# Recognition of an XRE family regulator by an antibody Fv

The target was an XRE family transcriptional regulator from Betaproteobacteria. Its modelled binding site spanned helices and adjoining loops, mixing charged side chains with small residues and an aromatic ring.

Target sequence: MKPHEKLPQPSPDEVRAARKAVGLPQTEASQVVSDAGAKGYRTWQRYEAPLGSADHRPIPNGVWELFLLRTDQHPTHLMVNRKAVPTAKSTASLRTVGR

Starting Fv: VH: EVQLVQSGPELKKPGASVKVSCKASGYTFTSFEMNWVRQAPGQGLEWMGWIKTKTGKPTYADDFKGRFVFSLDTSVSTAYLQISSLKAEDTAVYYCERGYGFRNWGQGTLVTVSS VL: DIQVTQSPSSLSASVGDRVTITCITSTDIEKVINWYQQKPGKVPKLLISGSDDLMPGVPSRFSGSGSGTDFTLTISSLQPEDVATYYCLQLNEDTVTFGQGTKVEIK

A model of the two together, with the target as the first chain:
Amino acid sequence: MKPHEKLPQPSPDEVRAARKAVGLPQTEASQVVSDAGAKGYRTWQRYEAPLGSADHRPIPNGVWELFLLRTDQHPTHLMVNRKAVPTAKSTASLRTVGR
Amino acid sequence: EVQLVQSGPELKKPGASVKVSCKASGYTFTSFEMNWVRQAPGQGLEWMGWIKTKTGKPTYADDFKGRFVFSLDTSVSTAYLQISSLKAEDTAVYYCERGYGFRNWGQGTLVTVSS
Amino acid sequence: DIQVTQSPSSLSASVGDRVTITCITSTDIEKVINWYQQKPGKVPKLLISGSDDLMPGVPSRFSGSGSGTDFTLTISSLQPEDVATYYCLQLNEDTVTFGQGTKVEIK
Repeated sequence: MKPHEKLPQPSPDEVRAARKAVGLPQTEASQVVSDAGAKGYRTWQRYEAPLGSADHRPIPNGVWELFLLRTDQHPTHLMVNRKAVPTAKSTASLRTVGR
Repeated sequence: EVQLVQSGPELKKPGASVKVSCKASGYTFTSFEMNWVRQAPGQGLEWMGWIKTKTGKPTYADDFKGRFVFSLDTSVSTAYLQISSLKAEDTAVYYCERGYGFRNWGQGTLVTVSS
Repeated sequence: DIQVTQSPSSLSASVGDRVTITCITSTDIEKVINWYQQKPGKVPKLLISGSDDLMPGVPSRFSGSGSGTDFTLTISSLQPEDVATYYCLQLNEDTVTFGQGTKVEIK
């Protein structure tokens, strides 16, 4: 397993598309990744602002990845509850059967 | 999925108090603030304020500082609006609403204040 | 306390007409206007977020524009099911203010 693999930096249109894919207004998209209330909404608006505009702010990679994970849009990974993840007991069973 | 279910209608006399409840389900209660909105009969929508569900810290719009109190019980995912010293002009539908999207509304609670 | 002035307070138009509703704010609110449709006895339904962002499932005849203090909701071709009261919502850092509403009717 790779310890970490950075996603490409998304364009503003890609950020907007990811939000719209789950039917969220910008204020609720910001709340997926931030507890900052109205200030988080302004920050999210800047992630979607056109490249070259004075308002544009690139979305940090960690914020982008968290948004995709929490909205089930991550290209290579998903979030599961800790209780649903098999333990070492499941791995031992595979070795026993793999004869 | 997201549901906000409010308590039933109330008929009160001037000077009484009322407590409206708003039970949330279908999401993590502490992940979104809870707003309260008033609509008097035949009138427009009026934002009363909000409460941070992680901390219980309320913020009231200027016209709602005093007799209006927001509170929570996070163990049952429920927000409360208490109105004391009720006046006839408090007659309205009171809505709870989740977060700053203003798209996940409770069904409203009619509070009627009459002599 | 930010004032939001919505105009007109009511209008009557024919099916197929272009309808424009305006919200003017007392101060520059940094482009945060949402637009809602409310039918009698129903909760408000969000149509437009962030001045111009159409919500899923909302017909494309609805559009929003504006910034600063002047914002508009446009219905390009009014339909019978669009009869409702429309509200703008101003969202700032710590305050939320609704416009007083515009009642839209069919002639």

All structures and binding effects described here were computed, and none was measured. Numbering is sequential along each chain. Binder residues are marked heavy or light, and all others belong to the target. Each mutant was made from the parent, the best design up to that point.

In the starting model, heavy Tyr100 lay against Thr27, Gly37 and Ala38, while light Val32 and Leu91 met target Tyr41. Salt bridges reached Glu28, Asp35, Arg42 and a basic patch around Arg19.

## Heavy R103Y, light K31G

Heavy R103Y with light K31G lowered predicted binding relative to the parent. Heavy Arg103 had rested on Pro25 and paired with Glu28, whereas light Lys31 only grazed the target. The mutant had no reliable pose, so the cause stayed uncertain.

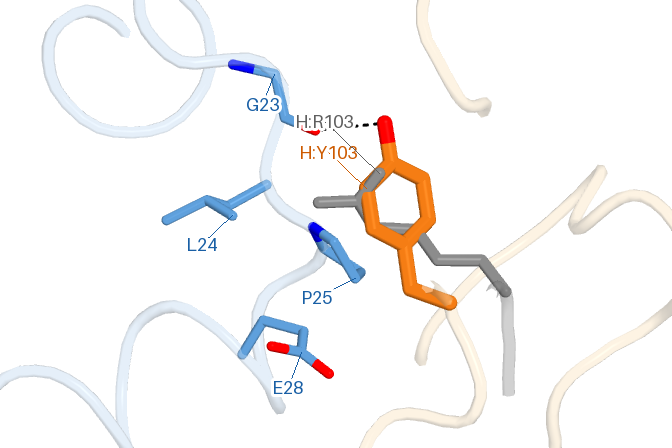
Heavy R103Y near target Pro25 and Glu28, with the old side chain gray, the new one orange and target residues blue. In every panel, a dashed line is a polar contact in that particular model; some don't hold up in repeat predictions, and the text doesn't count them.

## Heavy E33L/G101Y, light E30Y/N92L

Given heavy E33L/G101Y and light E30Y/N92L, predicted binding dropped, and no dependable pose emerged. Heavy Glu33 had hydrogen-bonded to Gln31, and light Glu30 had paired with Arg42. Heavy Gly101 lay near Thr27 and Glu28, perhaps with little room for a ring.

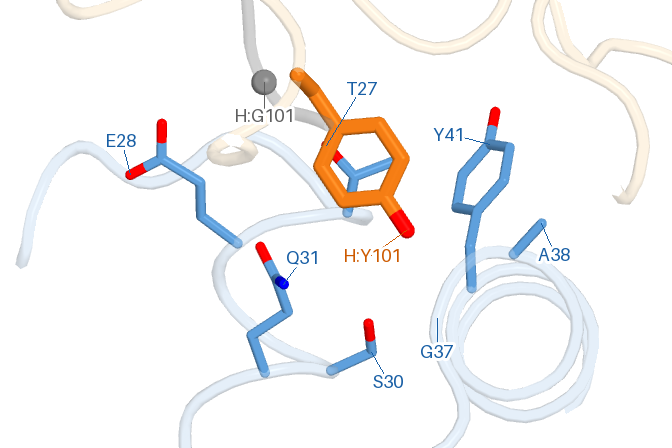
Heavy G101Y, overlaid on the parent's pose, near target Thr27 and Glu28.

## Heavy S31Q, light D53Y

Modelling suggested that heavy S31Q with light D53Y cost affinity. Heavy Ser31 had only brushed Gln31, but light Asp53 had formed salt bridges with Arg16, Arg19 and Lys20. Neutral tyrosine probably suited that basic patch less well, although the mutant's placement was uncertain.

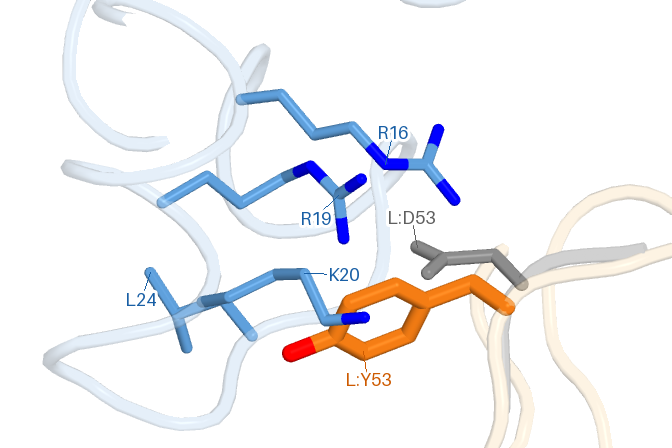
Light D53Y, overlaid on the parent's pose, near target Arg16, Arg19 and Lys20.

## Heavy E33Q, light E30D/P56D/E93R

Introducing heavy E33Q and light E30D/P56D/E93R left a weaker predicted binder with no settled pose. The partners of Gln31 and Arg42, heavy Glu33 and light Glu30, changed conservatively, and the other positions had made only glancing contact. No single cause stood out.

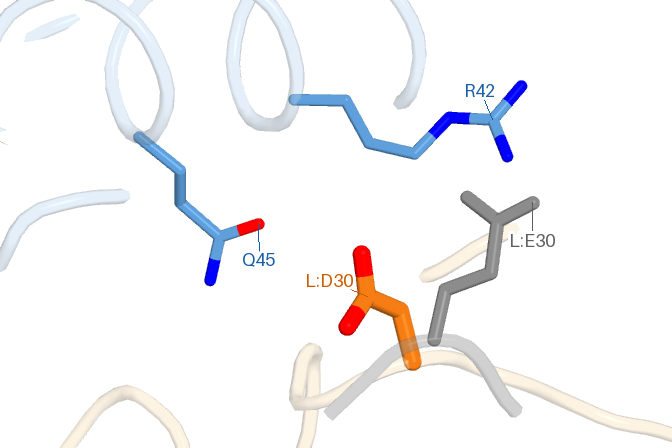
Light E30D near target Arg42 and Gln45.

## Heavy R103Y, light K31G/S51D/L91I

Heavy R103Y with light K31G/S51D/L91I took predicted binding down. Light Leu91 had leaned on Tyr41, while light Ser51 had no lasting contact. Changing them failed to rescue the first mutant's pair of mutations, and the pose again remained unresolved.

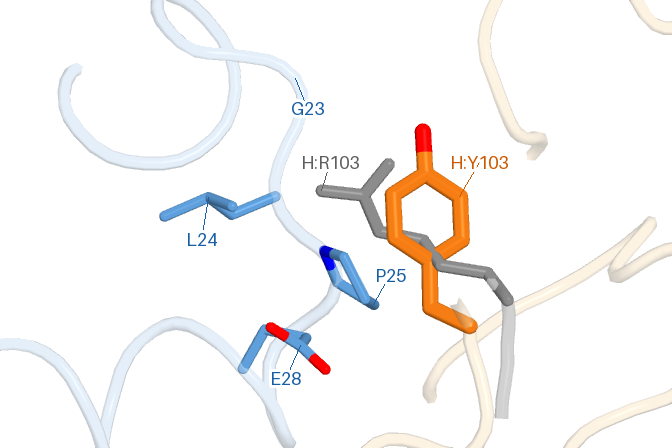
Heavy R103Y beside target Gly23, Leu24, Pro25 and Glu28.

## Heavy F32Y/Y100W

With heavy F32Y/Y100W, predicted binding rose, and this mutant became the parent. Heavy Tyr32 met Gln31 as phenylalanine had. Heavy Trp100 kept the tyrosine's contacts and added packing and a backbone hydrogen bond with Gln31. The broader indole plausibly covered the small residues here better, though neither mutation was tested alone.

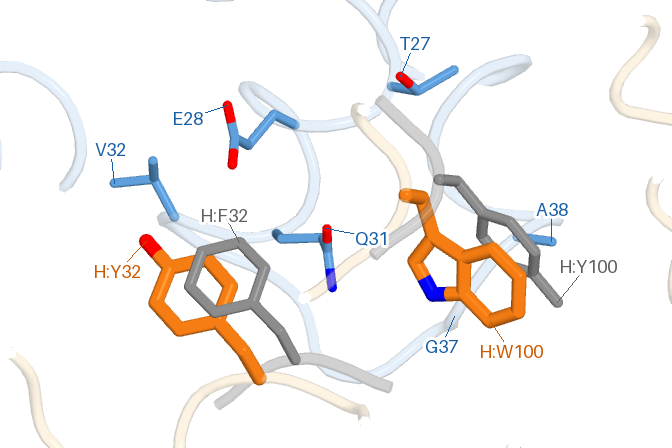
Heavy Y100W and F32Y near target Thr27, Gln31, Gly37 and Ala38.

## Heavy G101K, light E30K/L91Y/N92Q

Upon heavy G101K and light E30K/L91Y/N92Q, the modelled binder lost much affinity and had no trustworthy pose. Lysine in place of light Glu30 may have repelled its former partner, Arg42. Added bulk at heavy Gly101 and light Leu91, both near Thr27, may also have crowded the interface.

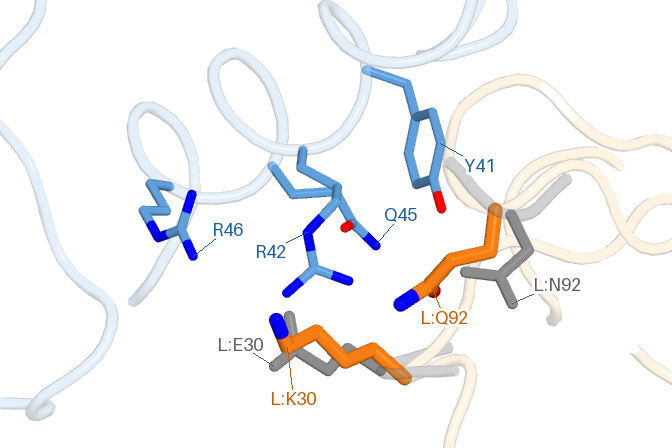
Light E30K and N92Q, overlaid on the parent's pose, near target Tyr41 and Arg42.

## Heavy F102S, light V32A/N92F/E93S

Swapping in heavy F102S and light V32A/N92F/E93S gave a stronger predicted binder, which became the parent. Heavy Ser102 settled against Glu28, where phenylalanine had made no stable contact. Light Phe92 gained packing and a backbone hydrogen bond with Arg42, whose flat guanidinium group generally suits aromatic partners. Light Ala32 kept only Tyr41 of the valine's contacts, and light Ser93 stayed peripheral.

Nearby, the backbone of heavy Gly101 bonded to Thr27, while heavy Glu33 lost its bond to Gln31. The gain could not be assigned to one mutation.

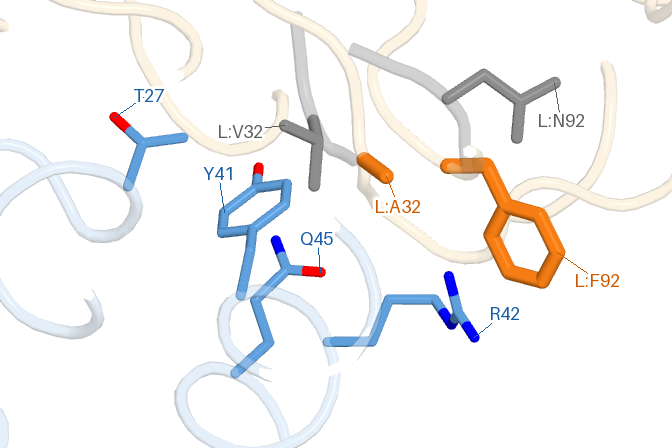
Light V32A and N92F near target Tyr41 and Arg42.

## Heavy K54H/S102K

Heavy K54H/S102K sent predicted binding far below the parent's, leaving no credible pose. Heavy Lys54 had paired with Asp35, a role that shorter, largely neutral histidine probably filled poorly. Lysine at heavy 102 may have been too long, despite the complementary charge of Glu28.

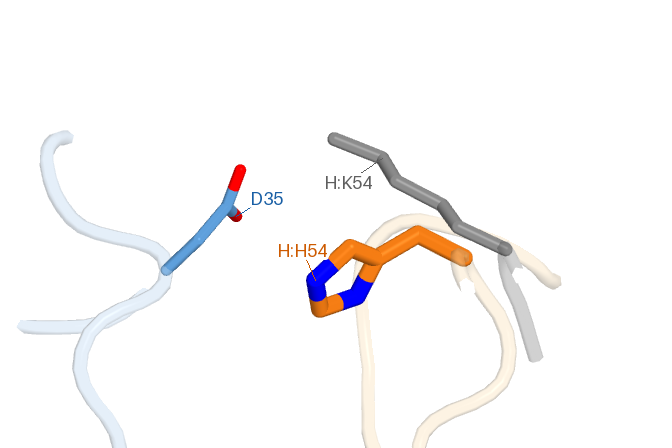
Heavy K54H, overlaid on the parent's pose, near target Asp35.

## Heavy S31L/E33S, light I33R/T95V

Given heavy S31L/E33S and light I33R/T95V, predicted binding rose, and all were carried forward. Heavy Leu31 reached target Val32 and Arg70, supplying nonpolar contact that serine had lacked. Heavy Ser33 hydrogen-bonded to Gln31 through backbone and side chain, where glutamate had only skimmed it. The light mutations changed no contacts, suggesting, without proving, that the heavy pair mattered more.

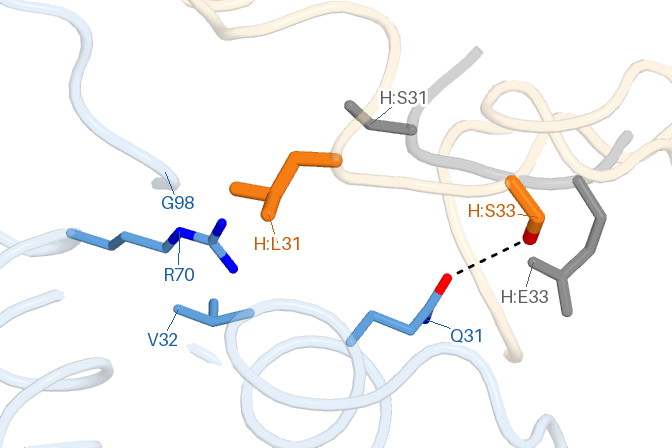
Heavy S31L and E33S near target Gln31, Val32 and Arg70.

## Heavy R98Y, light G50W/L54F/S93T

Modelling indicated a loss of affinity upon heavy R98Y and light G50W/L54F/S93T. Light Trp50 spread over Gln26, Tyr41, Arg42 and Gln45, while the other light mutations stayed marginal. However, heavy Tyr98 replaced a salt bridge to Glu28 with a hydrogen bond and packing, and heavy Gly101 lost its bond to Thr27. Those losses perhaps outweighed the added surface.

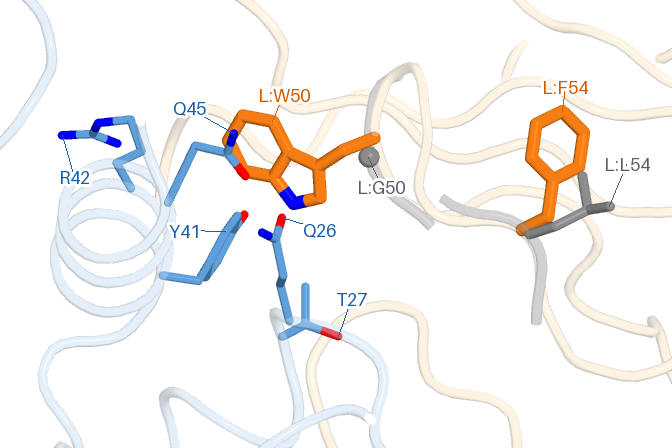
Light G50W and L54F with target Gln26, Tyr41, Arg42 and Gln45.

## Heavy K52R/R103I

Introducing heavy K52R/R103I produced a stronger predicted binder and a new parent. Heavy Arg52 lost the lysine's hydrogen bond to the Asp35 backbone, and heavy Ile103 gave up a salt bridge to Glu28, packing on Pro25 and a bond to Gly23. Meanwhile heavy Ser102 gained a hydrogen bond to Glu28, and heavy Tyr32 shifted from Gln31 to target Val32. These contacts did not readily explain the improvement.

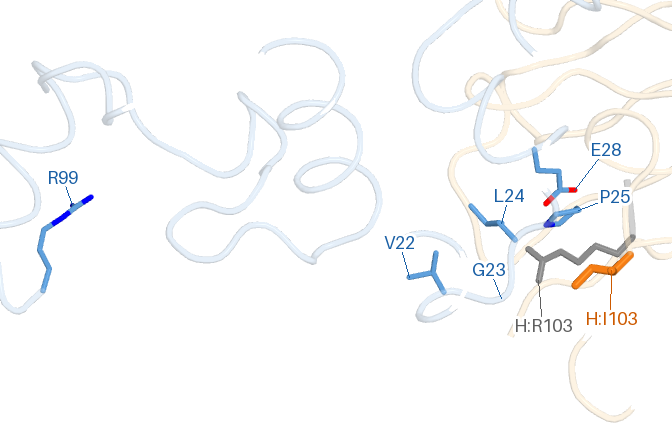
Heavy R103I near target Gly23, Pro25 and Glu28.

## Heavy S33N/W50E

Heavy S33N/W50E brought predicted binding down. Heavy Asn33 kept the backbone bond to Gln31 but lost the side-chain bond, and heavy Glu50 abandoned the tryptophan's contact with Gly37. Either loss could have contributed. Glycine exposes backbone that a flat ring can cover more readily than a carboxylate can.

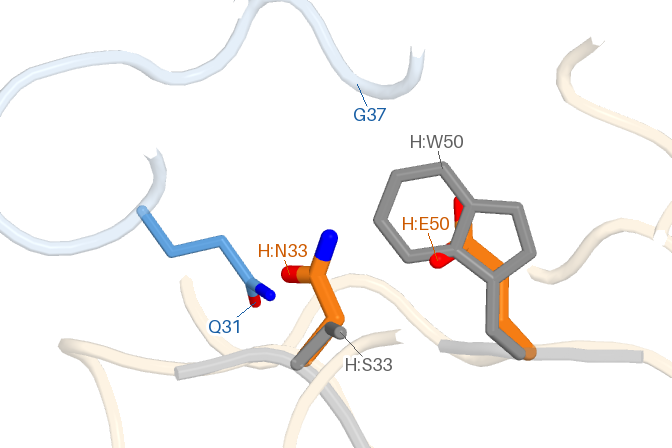
Heavy S33N and W50E near target Gln31 and Gly37.

## Heavy R98Y/G99S/I103L, light S49N

With heavy R98Y/G99S/I103L and light S49N, predicted binding fell. Heavy Ser99 bonded to Thr27, heavy Leu103 met Pro25, and light Asn49 bonded to the Gln26 backbone. These gains apparently failed to offset losing the heavy Arg98 salt bridge and the backbone bonds from heavy Trp100 to Thr27 and light Phe92 to Arg42.

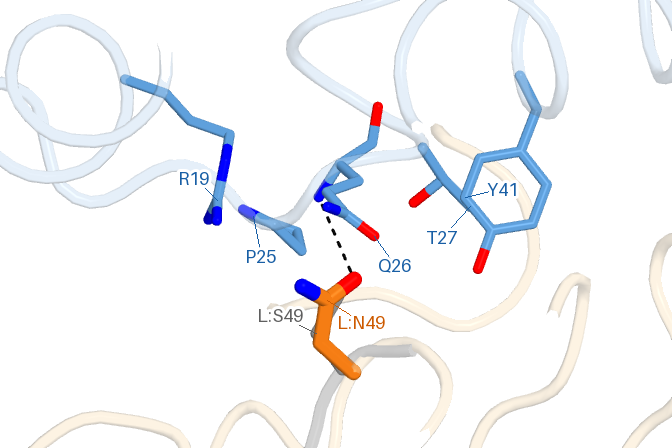
Light S49N near target Pro25 and Gln26.

## Heavy R98T, light K31Y

Modelling suggested a large loss of affinity upon heavy R98T and light K31Y. Light Tyr31 preserved the lysine's backbone bond to Gln45. Heavy Thr98 hydrogen-bonded to Glu28 and Gln31 but offered no positive charge, and light Phe92 lost its bond to Arg42. The missing salt bridge to Glu28 was again a likely cause.

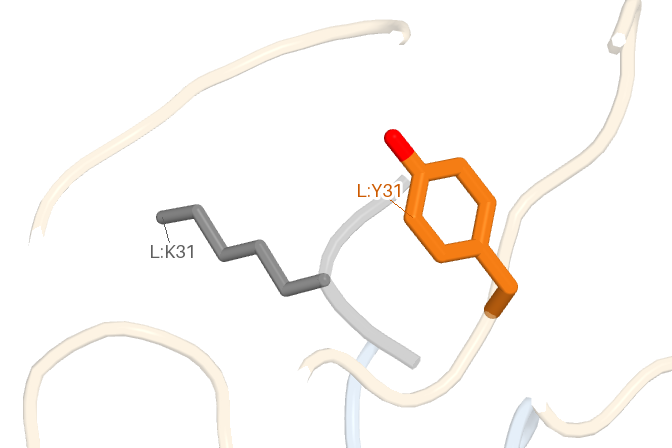
Light K31Y, with the parent overlaid on the mutant's pose and no target residue near enough to draw.

## Heavy L31V/S33R/G101E, light D94W

Swapping in heavy L31V/S33R/G101E and light D94W left a far weaker predicted binder that could not be placed reliably. All these positions had engaged the target, including light Asp94 at the Ala38 backbone. Arginine may have been too large beside Gln31, and glutamate at heavy 101 may have crowded Thr27 or repelled Glu28.

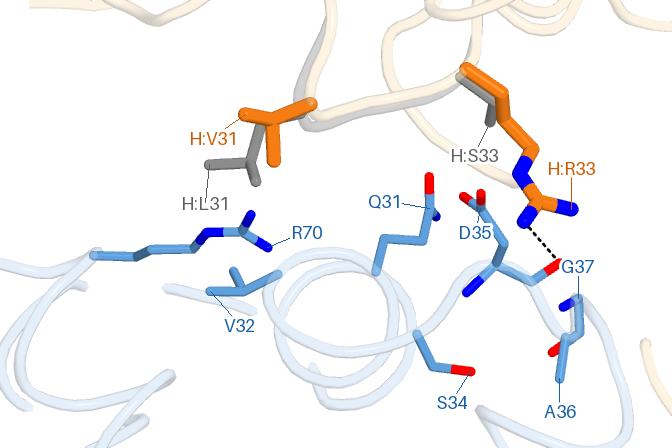
Heavy L31V and S33R near target Gln31, Val32 and Arg70.

## Light A32Y/F92I

Light A32Y/F92I drove predicted binding sharply down. Light Tyr32 reached beyond Tyr41 to Arg42 and Gln45, but light Lys31 lost its backbone bond to Gln45. Light Ile92 kept the backbone bond to Arg42 without the ring's packing. Crowding, lost aromatic contact or both may have been responsible.

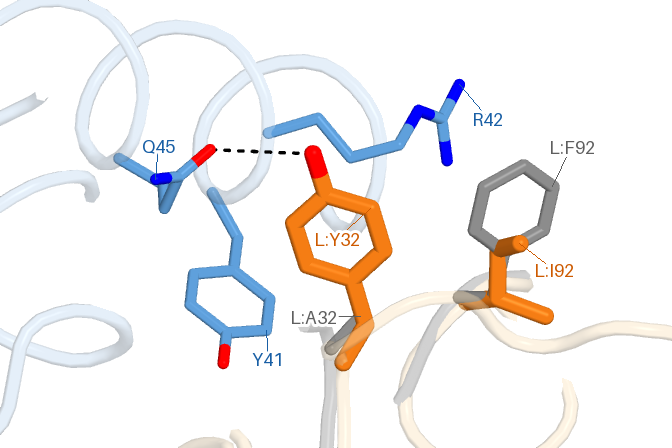
Light A32Y and F92I near target Tyr41, Arg42 and Gln45.

## The resulting design and the target's preferences

The best design was the parent established by heavy K52R/R103I, predicted to bind far better than the start and with a confidently modelled interface. It also carried heavy S31L/F32Y/E33S/Y100W/F102S and light V32A/I33R/N92F/E93S/T95V.

Final Fv: VH: EVQLVQSGPELKKPGASVKVSCKASGYTFTLYSMNWVRQAPGQGLEWMGWIRTKTGKPTYADDFKGRFVFSLDTSVSTAYLQISSLKAEDTAVYYCERGWGSINWGQGTLVTVSS VL: DIQVTQSPSSLSASVGDRVTITCITSTDIEKARNWYQQKPGKVPKLLISGSDDLMPGVPSRFSGSGSGTDFTLTISSLQPEDVATYYCLQLFSDVVTFGQGTKVEIK

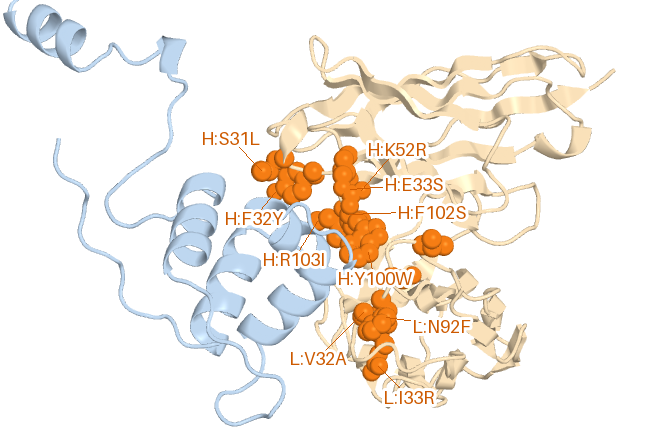
The final complex, with the target pale blue, the binder pale orange and side chains that differ from the start as orange spheres.

The predictions favored aromatic and nonpolar cover at particular places: heavy Trp100 across Thr27, Gly37, Ala38 and Tyr41, heavy Trp50 on Gly37, heavy Leu31 and heavy Tyr32 on target Val32, light Leu91 on Tyr41, and light Phe92 on Arg42. They also favored complementary charges, with heavy Arg98 facing Glu28, heavy Lys54 facing Asp35, and light Asp53 facing Arg19 and Lys20. Between these sat small residues: heavy Ser33 at Gln31, heavy Gly101 at Thr27, heavy Ser102 at Glu28, and light Ala32 at Tyr41.

Because mutations came in groups, these preferences remained inferences. The models argued against enlarging those small residues or neutralizing those charges, even when the mutant gained contacts elsewhere.